# Shaping an antibody against a bacterial single-stranded DNA-binding protein

The target is a bacterial single-stranded DNA-binding protein, possibly just one domain of it.

Target sequence: MIDVNKLLEEAIRETENLKEGEVFLVRDLFKGYMWNRIAVNERLLLGILFLNYVHTNKGCLQAIEKTSSHQQKYKKTQRY

The binder is an antibody Fv, the paired variable domains of a heavy and a light chain.

Starting sequences: VH: EVQLVQSGAEVKKPGASVKVSCKASGYTFKKSLEYWVRQAPGQGLEWIGEIQLPPRSKNFNEKFKSRATLTVDTSTSTAYLELSSLRSEDTAVYYCARVVPFAYWGQGTLVTVSS VL: DIQMTQSPSSLSASVGDRVTITCKASQNIDFVLAWFQQKPGKAPKGLIYSAFFPQSGVPSRFSGSGSGTDFTLTISSLQPEDFATYYCQQLLQPYLTFGQGTKVEIK

Structure prediction before any mutation:
Amino acid sequence: MIDVNKLLEEAIRETENLKEGEVFLVRDLFKGYMWNRIAVNERLLLGILFLNYVHTNKGCLQAIEKTSSHQQKYKKTQRY
Amino acid sequence: EVQLVQSGAEVKKPGASVKVSCKASGYTFKKSLEYWVRQAPGQGLEWIGEIQLPPRSKNFNEKFKSRATLTVDTSTSTAYLELSSLRSEDTAVYYCARVVPFAYWGQGTLVTVSS
Amino acid sequence: DIQMTQSPSSLSASVGDRVTITCKASQNIDFVLAWFQQKPGKAPKGLIYSAFFPQSGVPSRFSGSGSGTDFTLTISSLQPEDFATYYCQQLLQPYLTFGQGTKVEIK
């Protein structure tokens, strides 16, 4: 069973590699094969925790409108 | 394991300033919310302000904005709260906290303001 | 800005009891809520973040639920070390407001 806390830490670190203005989903922060190993329940939990992180740490990320399939989108921004 | 260690207790007279330190260890994330709260004897928790790491933006409770200064020394992983123009009602235990996304708390620093 | 109201302000309970503490936000805060435990003379200790997710090392008897404006902390079987004051905190907006606390006392 994959530790969701470690997945969250990995996702947060990967956001450092994004350029300003890039729009992404949480799954985009992982290699495809690594994402495929995560159970669906764990993906949902990771999504909620990542959204909470973005709301709590008002840094360089912004939650924006969801996709038509209800996946939360994010945007890399620059903030002081 | 994340640890936040605060500087020791202080006794101050009204009108003085105090600077409380909060050193983080065991944590390598550079993106976190660092905030400060205080707790007067027998009272609840009162938020003083926060500093976002990075890009080091700051927000303050309006009550403290004119008297509080938040700084960070990244080379030592140490955050500082300075509170000036102290009054007796500033007597409290001052806590630092860091959120990534888990909340980690320092042990607290008692600041006593008395004549 | 966002007011956090806890209930009850205090309660008495026995070891083994199921305890519930509620926290109501004056505005929708989604899941951006944390629960803390504080024992007399000690710093607060994180229990639950994102309304429901336990921090590492937190006993399984602690659980959180709710979203939006209404949140609950549950202790399924109270232990002697659980007698403490519990706080909720919203982390959505500046002025990171806390509930007034709920003191859990031995009956």

The site spans helical stretches of the target around N5 to E16 and L45 to T56, plus loop residues N57 to C60 and Y80. Antibody residues are labelled heavy or light and numbered sequentially along each chain; the rest belong to the target.

Every structure and every change in binding here comes from computation, not experiment. Each variant is compared with the working design, the best so far. At first that is the starting antibody, which cannot be placed reliably on the target.

## Heavy P101T + light V32A

This pair comes out ahead in the prediction and becomes the working design. The antibody now has a credible pose, with heavy T101 in CDR-H3 grazing target L8 and L49, and light A32 in CDR-L1 just reaching N52 and H55. Removing proline may free the heavy loop, while alanine may let the light loop sit closer, but neither mutation can take the credit alone.

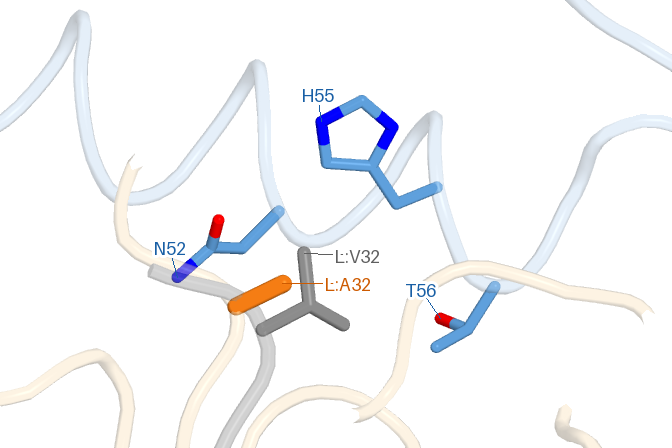
Light V32A beside target N52, H55 and T56, with the old side chain gray, the new one orange and target residues blue. Here and below, any dashes link polar atoms that lie close in one sampled model; only those that persist from model to model count as bonds in the text.

## Heavy F29Y + light D30K

The prediction puts this variant far behind, with no dependable pose. Heavy F29 in CDR-H1 has no consistent contact to lose, whereas light D30 in CDR-L1 rests against target L51. Reversing that residue's charge is a plausible cause, though the added hydroxyl on the heavy chain could also matter.

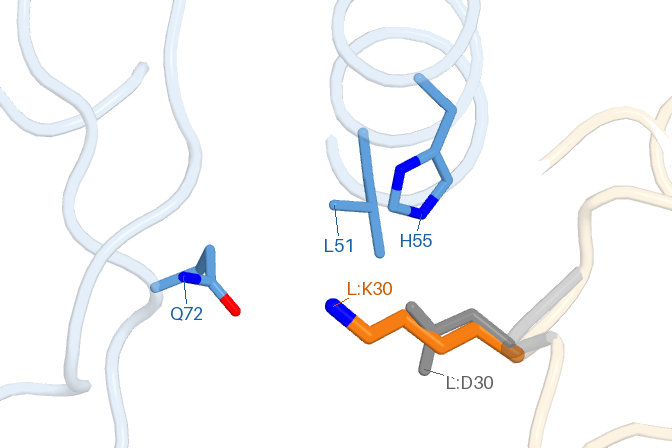
Light D30K, laid onto the earlier pose, near target L51, H55 and Q72.

## Light S50R + F53R

With these CDR-L2 mutations, the design falls far behind in the prediction. Light S50 hydrogen-bonds to target N52, and light F53 lies against L45 and L49. Long, charged arginines seem poor substitutes for a compact hydrogen-bonding group and a ring on a greasy patch, and the pose becomes uncertain.

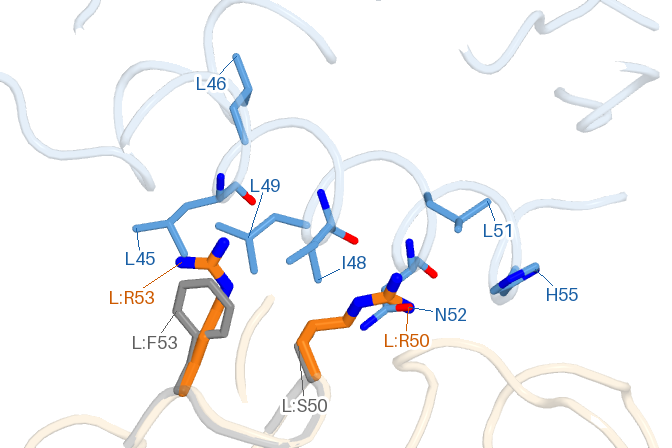
Light S50R and F53R, laid onto the earlier pose, near target L45, L49 and N52.

## Heavy K31Y

This CDR-H1 mutation comes out behind in the prediction. The lysine only skims target T15, E16, Y53 and N57, yet with tyrosine the antibody has no reliable placement. A positive charge near E16 may be worth more than such faint contacts suggest.

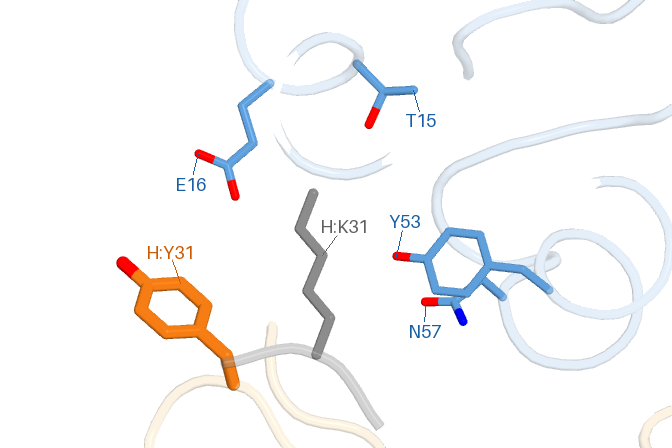
Heavy K31Y, laid onto the earlier pose, near target T15, E16, Y53 and N57.

## Light D30N + F53H

Together these land far behind in the prediction, and the pose is lost. Asparagine keeps the shape of light D30 beside target L51 but drops its charge. Histidine keeps a ring at light 53 but offers L45 and L49 a smaller, more polar surface. Either could be responsible.

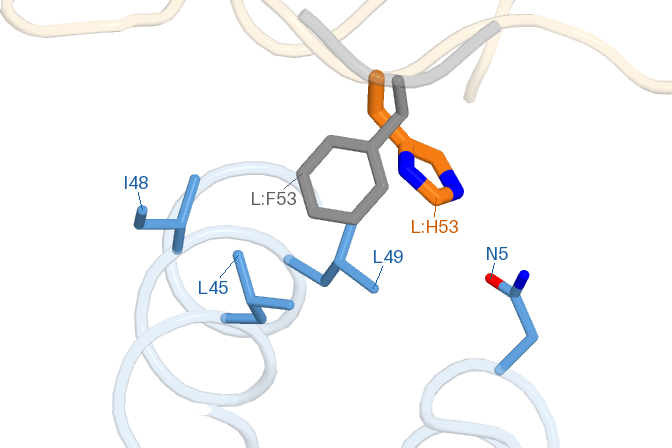
Light F53H, laid onto the earlier pose, near target L45, I48 and L49.

## Heavy V99Y + light F31H

The variant trails the working design in the prediction. Heavy V99 in CDR-H3 brushes target T56, while light F31 in CDR-L1 leans on I48 and hydrogen-bonds to N52 through its backbone. Histidine could keep that bond in principle, so the unsettled pose may reflect poorer hydrophobic contact, or crowding by the new tyrosine.

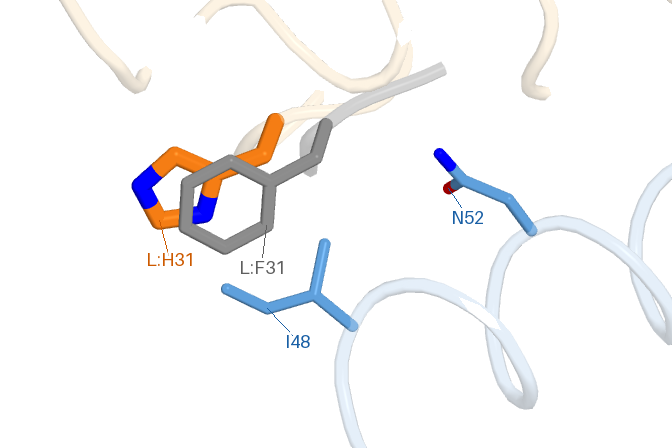
Light F31H, laid onto the earlier pose, near target I48 and N52.

## Light L91T + Q93W

These CDR-L3 mutations come out far behind in the prediction. Light L91 has only glancing contact with target H55 and T56, as light Q93 does with K58. One side chain shrinks and the other grows, and such light contacts do not explain why no convincing pose survives.

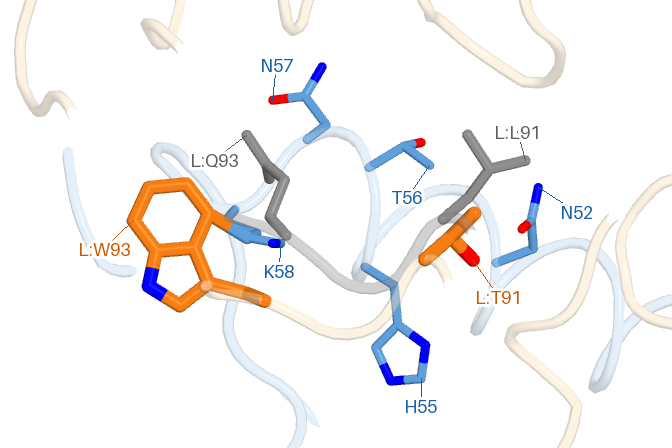
Light L91T and Q93W near target H55, T56 and K58.

## Light L91P

Proline here leaves the design far behind in the prediction, without a trustworthy pose. It removes a backbone NH and restricts the loop's shape, which may disturb how CDR-L3 approaches target H55 and T56.

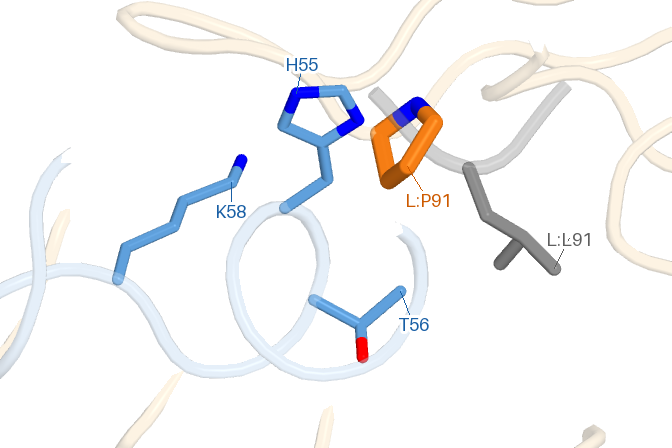
Light L91P near target H55, T56 and K58.

## Light S50H + F53W

In the prediction, this pair finishes far behind. Histidine replaces the serine bonded to target N52, and tryptophan enlarges the ring against L45 and L49. Broadly similar chemistry does not preserve the pose, which suggests that CDR-L2 has little spare room at one or both positions.

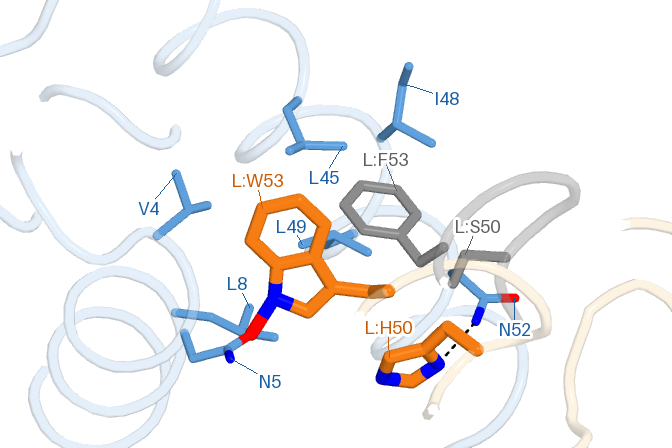
Light S50H and F53W near target L45, L49 and N52.

## Light Y49L + F53V

The outcome is a variant far behind in the prediction, with no clear placement. Light Y49, a framework residue, hydrogen-bonds to target N5 and shares L49 with light F53. Leucine cannot make that side-chain bond, and valine has less reach than phenylalanine, so hydrophobicity alone is apparently not enough.

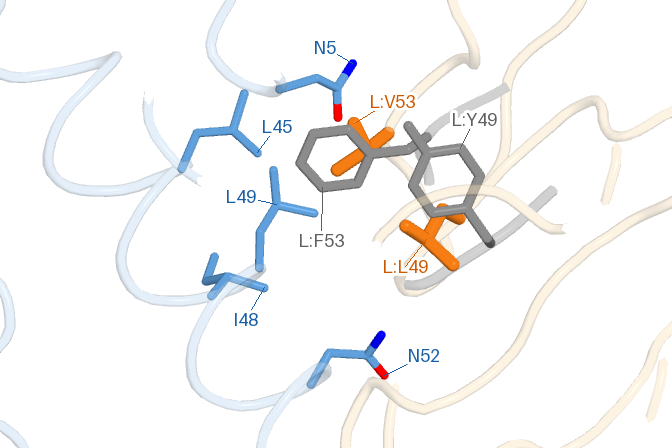
Light Y49L and F53V near target N5, L45 and L49.

## Light L91Y

Tyrosine drops the design far behind in the prediction, and the pose near target H55 and T56 does not hold. With proline also failing alone and threonine in a pair, leucine's particular size and shape may support the loop despite its slight contact with the target.

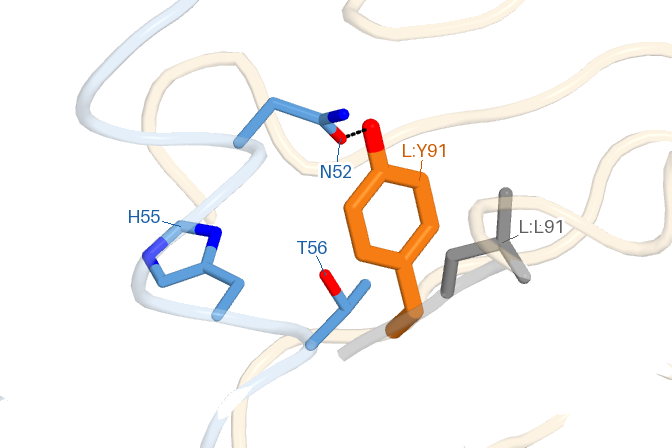
Light L91Y near target N52, H55 and T56.

## Light D30E + F52L

This variant comes out about level in the prediction, so the working design stays. Light E30 trades contact with target L51 for a hydrogen bond to H55. In CDR-L2, light F52 covers L45 and I48, whereas leucine merely grazes I48. Elsewhere, light S50 settles against N52 and heavy V100 leaves Y53. The gains and losses may simply cancel.

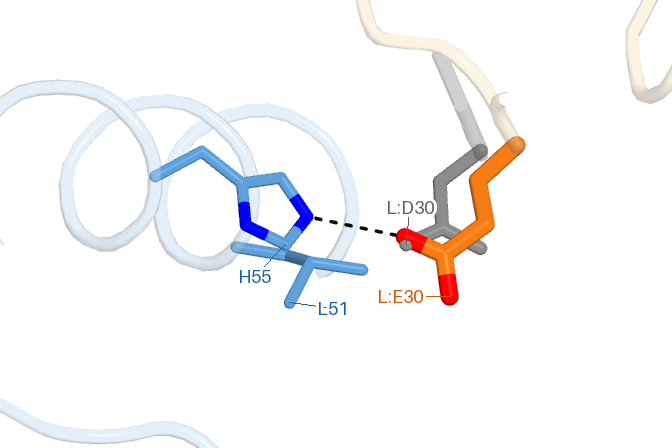
Light D30E near target L51 and H55.

## Light A32Q

Glutamine sends the design far behind in the prediction. Alanine sits at the edge of contact with target N52 and H55, and the longer side chain leaves the pose undefined. The starting antibody, with valine here, also lacks a pose, consistent with a space that suits only a small residue.

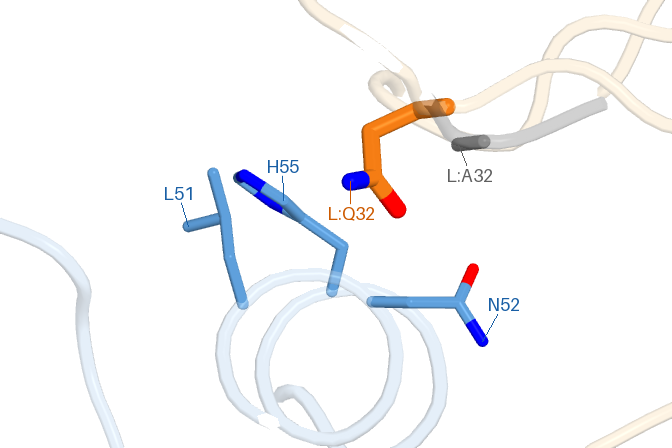
Light A32Q near target L51, N52 and H55.

## Light D30H + Y49Q

The prediction places this combination far behind, with no stable pose. It removes the acid beside target L51 and the tyrosine that links N5 and L49. Every variant lacking an acid at light 30 has fared badly, but each carries a second mutation, so the case for that charge remains indirect.

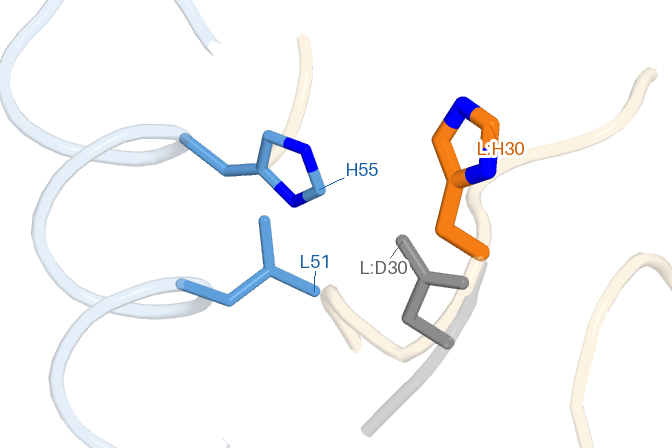
Light D30H near target L51 and H55.

## Heavy V100F + light L92Y

This pair moves ahead in the prediction and becomes the working design. In CDR-H3, heavy V100 rests on target Y53 and makes a backbone hydrogen bond to T56; phenylalanine only brushes Y53 and N57. In CDR-L3, light Y92 keeps leucine's contact with H55 and adds a backbone hydrogen bond to K58.

Elsewhere, heavy K31 and heavy L33 gain backbone hydrogen bonds to Y53 and N57 respectively, and heavy Q52 meets N57. The benefit may come from reseating the heavy loops, and it cannot be assigned to either ring alone.

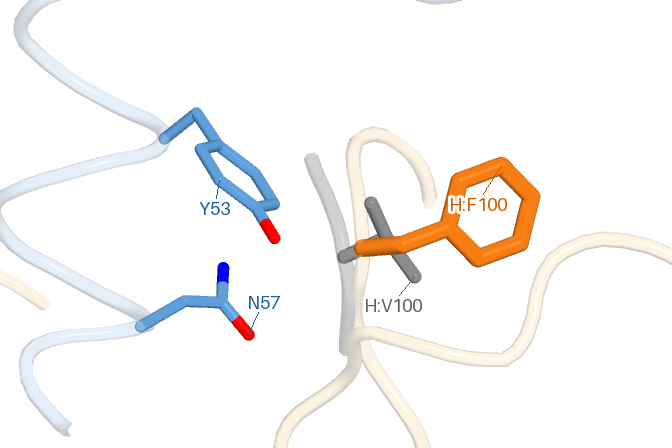
Heavy V100F near target Y53 and N57.

## Heavy S57V

Valine comes out ahead in the prediction and is carried forward. This CDR-H2 position goes from no consistent contact to a faint touch on target G59, which hardly explains the result.

The larger changes are distant. Heavy Y27 and heavy F29 now lie against E9, and heavy F100 reaches L8. Meanwhile, heavy L33 loses its bond to N57, heavy Q52 its bond to the K58 backbone, and heavy P55 its contact with Q78. The mutation seems to shift the heavy chain toward the target's first helix.

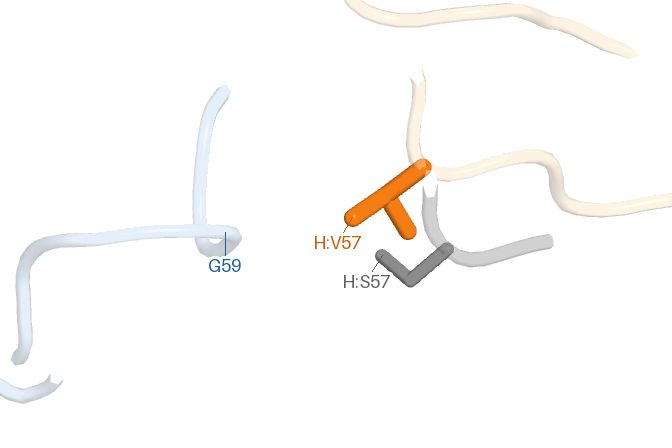
Heavy S57V near target G59.

## Heavy K31Y

On this working design, the mutation comes out behind in the prediction. The lysine now lies against target I12, E16 and Y80, with a salt bridge to E16 and a backbone hydrogen bond to Y53. Tyrosine keeps the packing and leans on Y53, but loses that backbone bond and offers E16 only a neutral hydrogen bond.

Heavy K30 picks up a salt bridge to E16, while heavy Y27 loses E9 and heavy T101 loses N5. Both tests of this mutation suggest that a flexible, positive side chain suits the position better.

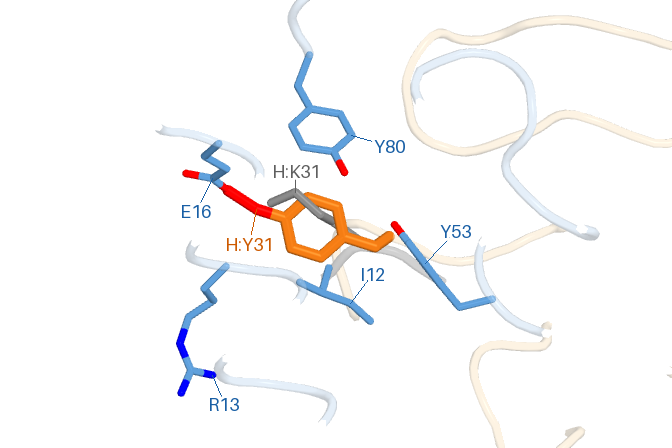
Heavy K31Y near target I12, E16, Y53 and Y80.

## The resulting design

The best design overall carries heavy S57V + V100F + P101T and light V32A + L92Y. It comes out far ahead of the start in the prediction, with moderate confidence in the modelled interface.

Final sequences: VH: EVQLVQSGAEVKKPGASVKVSCKASGYTFKKSLEYWVRQAPGQGLEWIGEIQLPPRVKNFNEKFKSRATLTVDTSTSTAYLELSSLRSEDTAVYYCARVFTFAYWGQGTLVTVSS VL: DIQMTQSPSSLSASVGDRVTITCKASQNIDFALAWFQQKPGKAPKGLIYSAFFPQSGVPSRFSGSGSGTDFTLTISSLQPEDFATYYCQQLYQPYLTFGQGTKVEIK

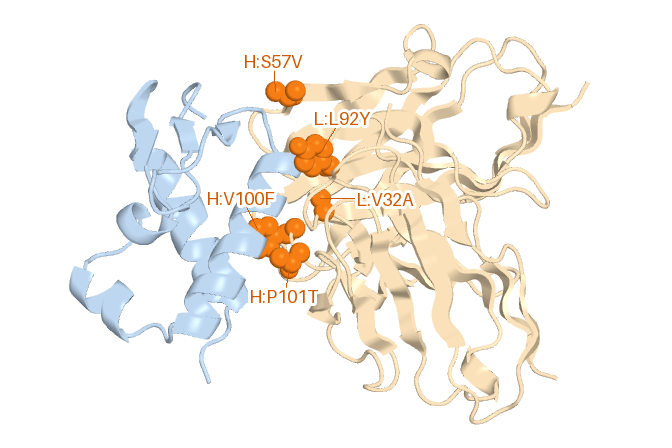
The final complex, with the target pale blue, the binder pale orange and side chains that differ from the start as orange spheres.

## What this target wants

The predictions favor aromatic cover for the target's hydrophobic helical surfaces. Light F31, Y49, F52 and F53 share the patch formed by L45, I48 and L49. Heavy F100 lies against L8, E9, I12 and Y53, with heavy F29 along E9, I12 and R13.

Around these rings, the models favor well-placed polar partners: lysine at heavy 31 for E16, tyrosines at heavy 27 for E9 and light 49 for N5, serine at light 50 for N52, and probably an acid at light 30 for H55. Light L91 and Y92 hold T56 and K58 through backbone hydrogen bonds, while heavy Q52, P54 and P55 meet the N57 to C60 loop and Y80. Valine at heavy 57 seems to help indirectly, and threonine at heavy 101 rests on N5.

The clearest things to avoid, from single mutations, are glutamine in place of the small light A32, proline or tyrosine at light 91, and tyrosine at heavy 31. Paired mutations also argue against bulk at light 50 and against replacing light Y49 or F53. Even where a side chain hardly meets the target, the predicted pose can depend on its shape.